# Side-chain substitutions in a minibinder against a mycobacterial ANTAR domain-containing protein

The site on this ANTAR domain-containing protein from Mycobacteriaceae posed a mixed chemical problem. Helices rich in leucine, valine and methionine offered a greasy surface, bordered by histidines, glutamines and exposed loop backbone. A binder had to cover the nonpolar part while accommodating the polar groups around it.

Target sequence: MFTASNPLDSVSATVTFGGHLVGVALAPRVVEMTEAELAEEIVVIAALARRQSMAAQHVVVAGYMAELGHDCVAVRSLLEDQVGLPSPASVLAARAALFAERYAEEVD

Starting binder, 87 residues: RRRRRRRRRREEEEEEEEELIRDFLEFFLRLAELLLEILEELEEEEDSEDAEIAKLYIVDFIETVLDYAVKLARALRRRRRRRRRRR

This is the structural model for those sequences.
Amino acid sequence: MFTASNPLDSVSATVTFGGHLVGVALAPRVVEMTEAELAEEIVVIAALARRQSMAAQHVVVAGYMAELGHDCVAVRSLLEDQVGLPSPASVLAARAALFAERYAEEVD
Amino acid sequence: RRRRRRRRRREEEEEEEEELIRDFLEFFLRLAELLLEILEELEEEEDSEDAEIAKLYIVDFIETVLDYAVKLARALRRRRRRRRRRR
């Protein structure tokens, strides 16, 4: 299970290892949001959680290939470029960029 | 002499990449096989709401894993065509 939350922890989404949404948690403060704002927030946070599950898939497969003796740089490149699985580092960077762009006014 | 070393190094890198792609393809195909076995075991158990949901997740993950395998098979075919043309 992989969980992502917005900076205020008002919306959380949880996905399976395969990327299926299994739950959304809403804190009481979401009543301050319009329905449209809440719906958009849920979609954004669920997408982030799915990216985290993809990074977990990346780590598992990369670990297996490393045990077979393959070069870690080549493995990472193939996973990202050919298979489409982001690395944990790239997901962390995408999360930081998303939060900076989307929540700059909401976070003091 | 530099050209010869660069061609040998390039050939070694291409062989290593092909081996990597073959290992990835084998891994995903074996994973899909395992997921199918798990799906069959779930179908033999008594139906419950949780079991039906798990079957849906497993079916979708099998499709995802097979898609990864298709991408890798295409990459392997492309690299073998390039290698064949050079020889």
């Amino acid at each position: 299970m992989f969980t992502a939350s917005n900076p205020l922890d008002s919306v959380s989404a949880t996905v399976t290892f395969g990327g299926h949404l299994v739950g959304v948690a809403l804190a009481p403060r979401v009543v301050e949001m319009t329905e449209a704002e809440l719906a958009e927030e849920i979609v954004v946070i669920a997408a982030l959680a799915r990216r985290q599950s993809m990074a977990a898939q990346h780590v598992v497969v990369a670990g297996y290939m490393a045990e077979l003796g393959h070069d870690c740089v080549a493995v990472r490149s193939l996973l990202e470029d050919q298979v489409g699985l982001p690395s944990p580092a790239s997901v962390l960077a995408a999360r930081a960029a998303l939060f900076a762009e989307r929540y700059a006014e909401e976070v003091d | 002499r530099r050209r010869r070393r660069r061609r040998r190094r390039r050939e070694e890198e291409e062989e290593e990449e092909e081996e990597l792609i073959r290992d990835f393809l084998e891994f995903f195909l074996r994973l899909a096989e395992l997921l199918l076995e798990i799906l069959e075991e779930l179908e033999e158990e008594e139906d419950s709401e949780d079991a039906e949901i798990a079957k849906l997740y497993i079916v979708d993950f099998i499709e995802t894993v097979l898609d990864y395998a298709v991408k890798l098979a295409r990459a392997l075919r492309r690299r073998r065509r390039r290698r064949r043309r050079r020889r």

All structures and effects here came from computational prediction, and none was confirmed by experiment. The binder met the target with two helices. Each candidate was built from, and compared with, the best design so far, called the reference.

## L20Q and L72I

The predicted effect of L20Q with L72I was strongly negative. In the reference, L20 on the binder's first helix lay against target H70, A74, V75 and L78, while L72 on the second helix met target L78 and V83. The candidate could not be placed reliably on the target. Glutamine may have brought an unsatisfied amide into a nonpolar patch, but isoleucine's different branching could also have mattered.

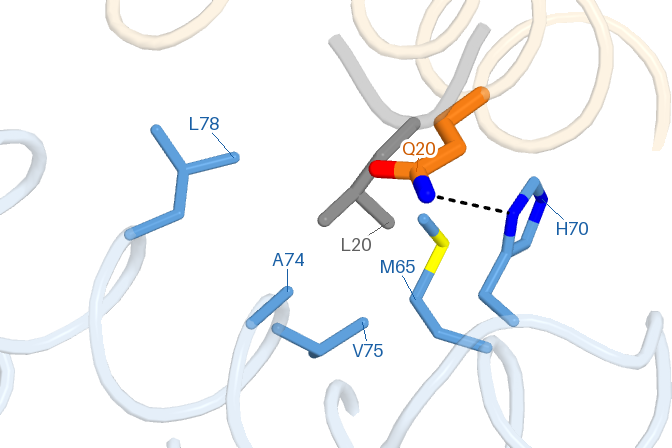
Binder L20Q near target H70, A74, V75 and L78, with the old side chain gray, the new one orange and target residues blue. Only one of the repeated predictions is pictured each time, with dashes for its possible hydrogen bonds; the description keeps to bonds found in a majority of the models.

## D23A and Y57I

This candidate was expected to be a weaker binder, and its position on the target was uncertain. Binder D23, on the first helix, had hydrogen-bonded to target H70 beside M65 and L68. Binder Y57, on the second, had covered target T16, H20 and V22. Alanine cannot make that side-chain bond and isoleucine lacks the ring's reach, so either loss was a plausible cause.

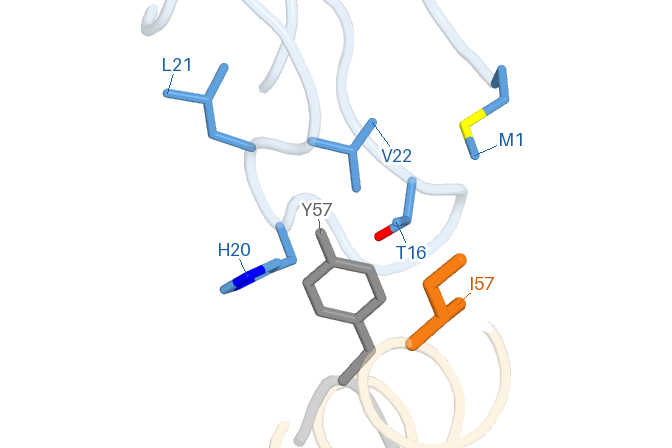
Binder Y57I with target M1, T16, H20, L21 and V22.

## F28N and K71R

Together, F28N and K71R had a large negative predicted effect, leaving no dependable model of the complex. The ring of binder F28, on the first helix, had rested against target V61 and V83. Binder K71, on the second, had donated a hydrogen bond to the backbone of target V83. Arginine can also donate, whereas asparagine is small and polar, which made F28N the likelier liability on chemical grounds.

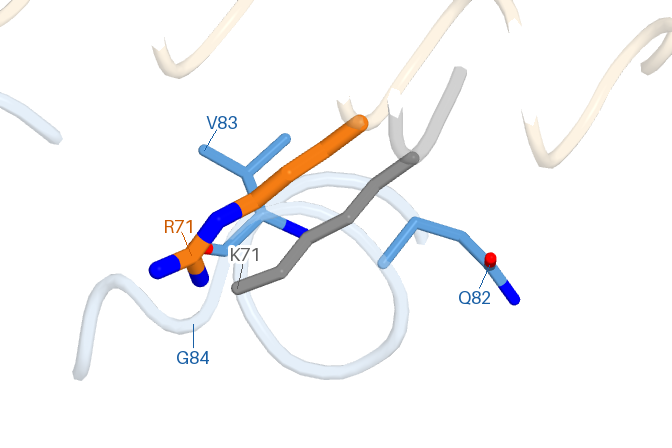
Binder K71R beside target Q82, V83 and G84.

## D60L and K71Y

Combining D60L with K71Y gave a candidate expected to bind more weakly, with no well-defined docking arrangement. Binder D60, on the second helix, had hydrogen-bonded to target H20, which a leucine side chain cannot do. Tyrosine replaced the flexible lysine with a rigid ring, perhaps unable to direct a donor toward the backbone of target V83.

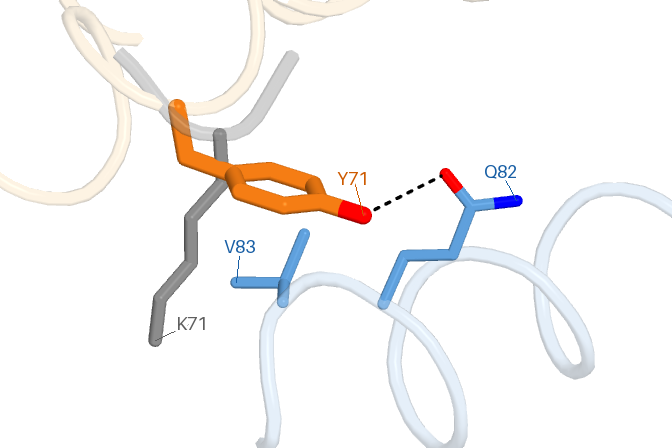
Binder K71Y beside target Q82 and V83.

## E19Q and F28L

For E19Q with F28L, the predicted effect was negative and the binding geometry unresolved. Binder E19, on the first helix, had only grazed target H70, so removing its charge altered a marginal contact. Leucine kept binder position 28 nonpolar but may have been too small to span target V61 and V83.

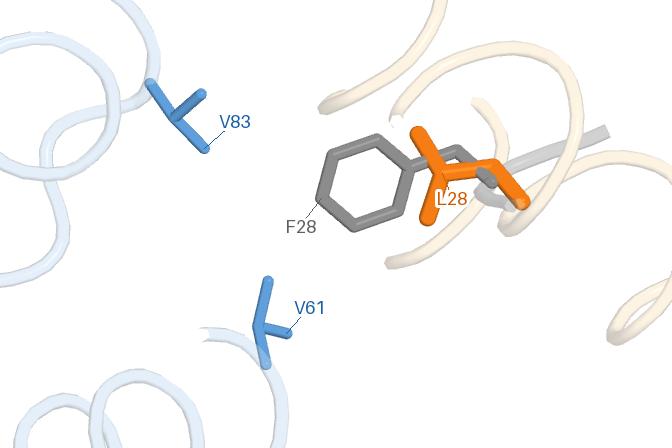
Binder F28L with target V61 and V83.

## L20V and A75F

A weaker binder was expected from L20V with A75F, and no trustworthy placement emerged. Valine is hydrophobic but shorter than binder L20, and probably covered less of the patch around target V75 and L78. Binder A75, on the second helix, had just brushed target Q82, where a phenyl ring may have caused crowding.

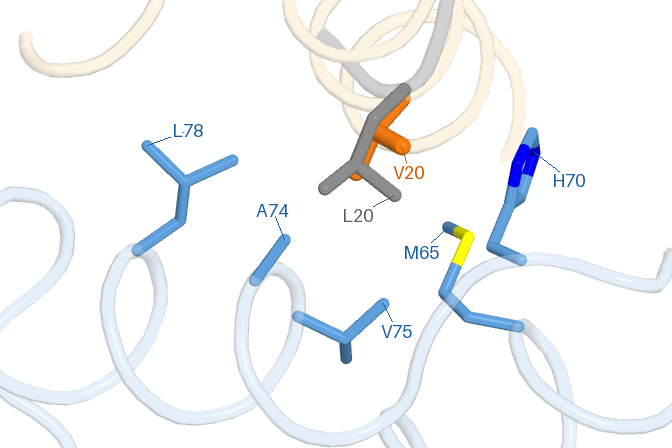
Binder L20V with target M65, H70, A74, V75 and L78.

## Y68F and A75R

The predicted effect of this pair was strongly negative, and the complex was too uncertain to read contacts from. Binder Y68, on the second helix, had hydrogen-bonded to target Q57 while leaning on V83 and L85. Phenylalanine kept the ring but lost the hydroxyl. That could have mattered, as could the long, charged arginine introduced next to target Q82.

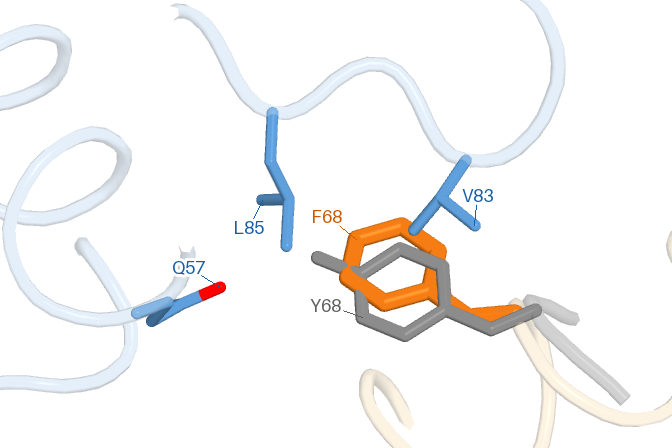
Binder Y68F with target Q57, V83 and L85.

## E19K and K71R

With E19K and K71R, the candidate was expected to be a stronger binder, and it became the reference. Binder K19 remained at the fringe of target H70. Binder R71 kept the hydrogen bond to the backbone of target V83 and also lay along Q82 and V83.

The broad guanidinium group plausibly added surface without giving up a donor, although reversing the charge at position 19 could also have helped against this acidic target. The result pointed to F28N as the problem in the earlier candidate containing K71R.

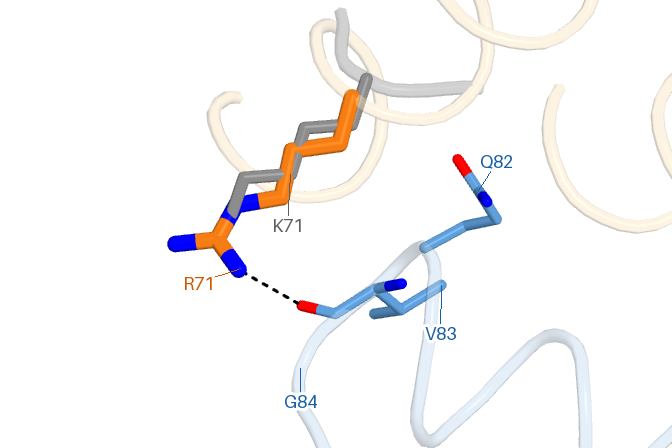
Binder K71R with target Q82, V83 and G84.

## Y68G and A75N

These substitutions were expected to give a much weaker binder, and the model found no convincing fit. Glycine removed the side chain through which binder Y68 reached target Q57, V83 and L85, and it also tends to destabilize helices. Binder A75, by then resting against target Q82, became a larger residue less suited to a helix.

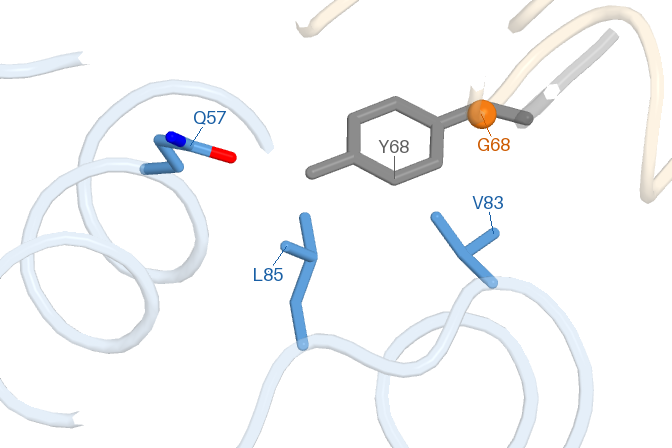
Binder Y68G with target Q57, V83 and L85.

## F24L and R71W

Pairing F24L with R71W had a large negative predicted effect and left the binder's position undetermined. Binder F24, on the first helix, had sat among target V61, M65, L78 and L79, where the shorter, branched leucine may have fitted poorly. Tryptophan replaced the arginine that had followed target Q82 and V83, probably compromising its backbone hydrogen bond.

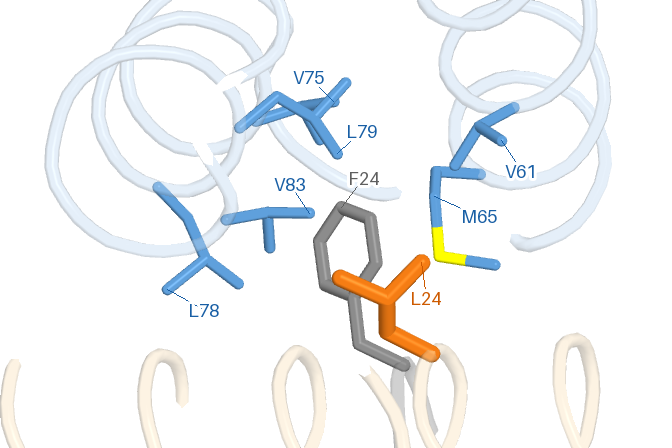
Binder F24L among target V61, M65, V75, L78, L79 and V83.

## F24M and F61K

The predicted effect of F24M with F61K was positive, and this candidate became the reference. Binder M24 retained the contacts with target V61, M65, L78 and L79, suggesting that a flexible, unbranched chain could substitute for the ring. On the second helix, binder F61 had lain against target F17 and G18. K61 instead met G18 and H20 and hydrogen-bonded to the G18 backbone.

Elsewhere, binder L20 gained target M65, while binder Y57 lost target T16 and V22. Neither substitution could be credited alone.

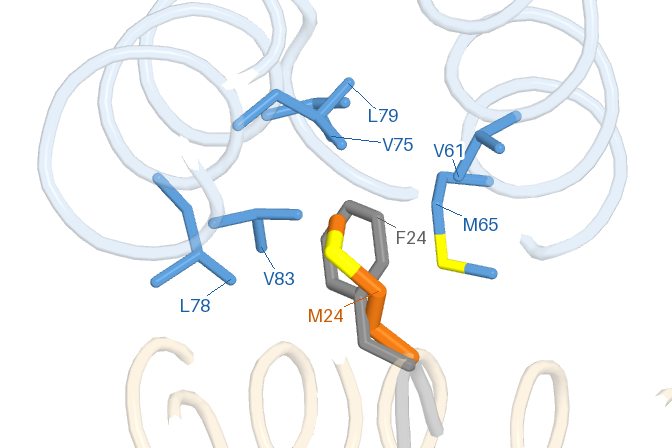
Binder F24M among target V61, M65, V75, L78, L79 and V83.

## D23G and D60T

This candidate was expected to be a far weaker binder and had no reliable bound arrangement. Binder D23 and D60 had hydrogen-bonded to target H70 and H20, respectively. Glycine has no side chain to do so, and threonine's hydroxyl is a shorter, uncharged replacement for a carboxylate. Both may also have loosened their helices.

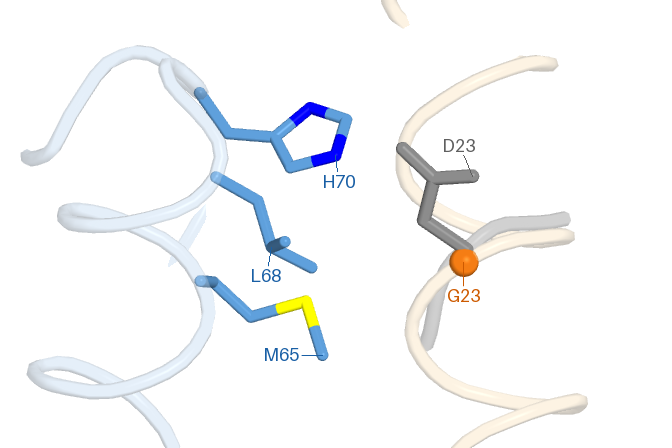
Binder D23G with target M65, L68 and H70.

## F28L and R71F

For F28L with R71F, the predicted effect was strongly negative. Binder L28 only skimmed target V61 and no longer reached V83. Binder F71 still lay along target Q82 and V83 but could not hydrogen-bond to the backbone.

Binder Y57 also lost target H20, binder K61 its bond to target G18, and binder L72 its contact with target L78. Binder D60 gained bonds to target T16 and the G18 backbone, and binder Y68 gained contact with target Q57, apparently without compensating. The losses supported a need for reach at position 28 and a flexible donor at 71, without separating the two.

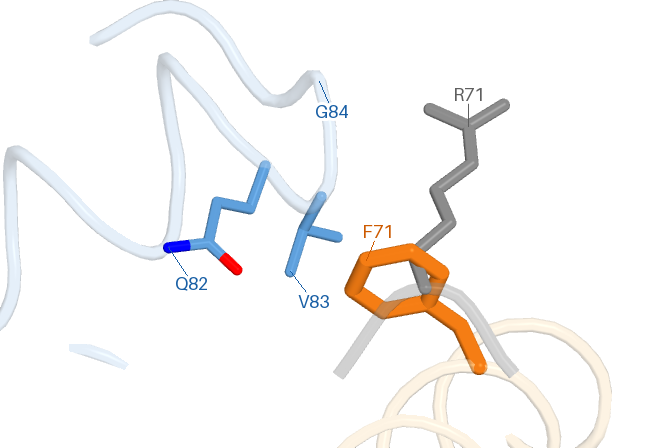
Binder R71F beside target Q82, V83 and G84.

## I38E and Y68H

A stronger binder was expected from I38E with Y68H, and the pair was carried into the reference. Binder position 38, on the first helix, had no consistent target contact before or after. Binder Y68 had by then lost its bond to target Q57, and H68 restored it while keeping contact with V83 and L85. A compact ring with a polar group seemed to suit this boundary, though an indirect contribution from I38E remained possible.

Binder Y57 shifted from target H20 to M1 and T16, binder D60 gained a bond to target T16, and binder K61 lost its bond to the target G18 backbone.

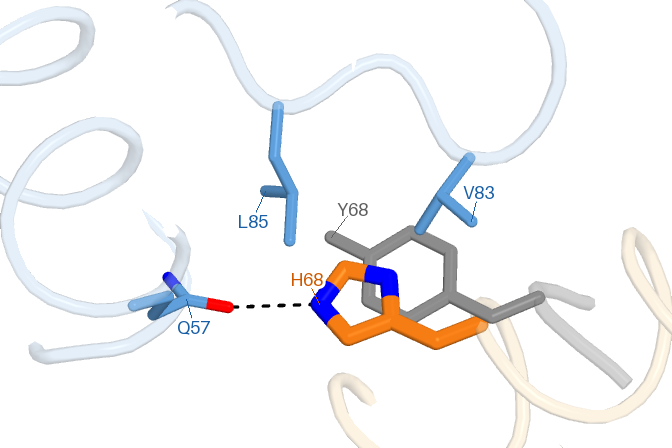
Binder Y68H with target Q57, V83 and L85.

## F27R and Y57M

F27R with Y57M had a large negative predicted effect, and the complex could not be modelled with confidence. Binder F27, on the first helix, had contacted target V61 and Y64, a surface probably ill suited to arginine's charge. Methionine removed the flat ring that binder Y57 had presented to target M1 and T16.

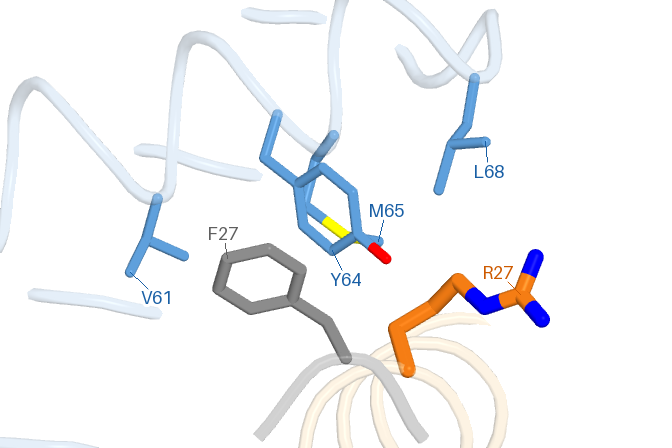
Binder F27R with target V61, Y64, M65 and L68.

## E16A and E52R

The predicted effect of E16A with E52R was essentially neutral, so the reference stayed. Neither binder position, 16 on the first helix or 52 on the second, held a lasting target contact before or after, consistent with the indifference to their changes in charge.

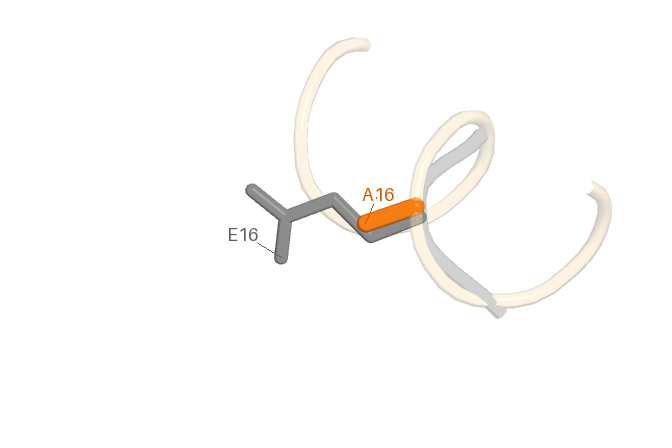
Binder E16A, with no target residue close enough to be drawn.

## What the predictions favored

The best design carried E19K, F24M, I38E, F61K, Y68H and K71R. It was expected to be a much stronger binder than the starting design, and its interface was modelled with confidence.

Final binder: RRRRRRRRRREEEEEEEEKLIRDMLEFFLRLAELLLEELEELEEEEDSEDAEIAKLYIVDKIETVLDHAVRLARALRRRRRRRRRRR

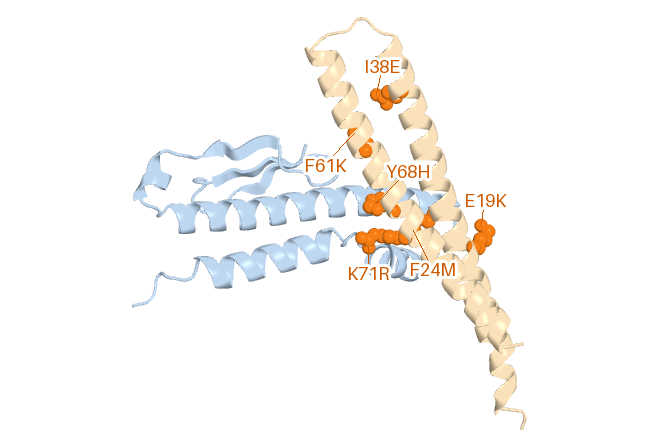
The final complex, with the target pale blue, the binder pale orange and side chains differing from the start shown as orange spheres.

The predictions favored a hydrophobic core on the binder's first helix. Binder L20, I21 and M24 converged on target L78, with M24 also reaching V61, M65 and L79. The rings of binder F27 and F28 covered target V61, and binder L72 joined from the second helix at target L78 and V83.

Around that core, they favored side chains capable of hydrogen bonding. In the final model, binder D23 bonded to target H70, binder H68 to target Q57, binder R78 to target Q82, and binder D60 to target T16 and the G18 backbone. Binder Y57 covered target M1 and T16, while binder K61 and T64 met target F17. Binder R71 lay against target V83, although its earlier backbone bond was not evident.

Since substitutions came in pairs, advice on single positions remained an inference. The predictions argued against polar or smaller residues at binder positions 20, 27 and 28, leucine at 24, replacing either aspartate at 23 and 60 or the tyrosine at 57, side chains lacking a polar group at 68, aromatic rings at 71, and enlarging the alanine at 75.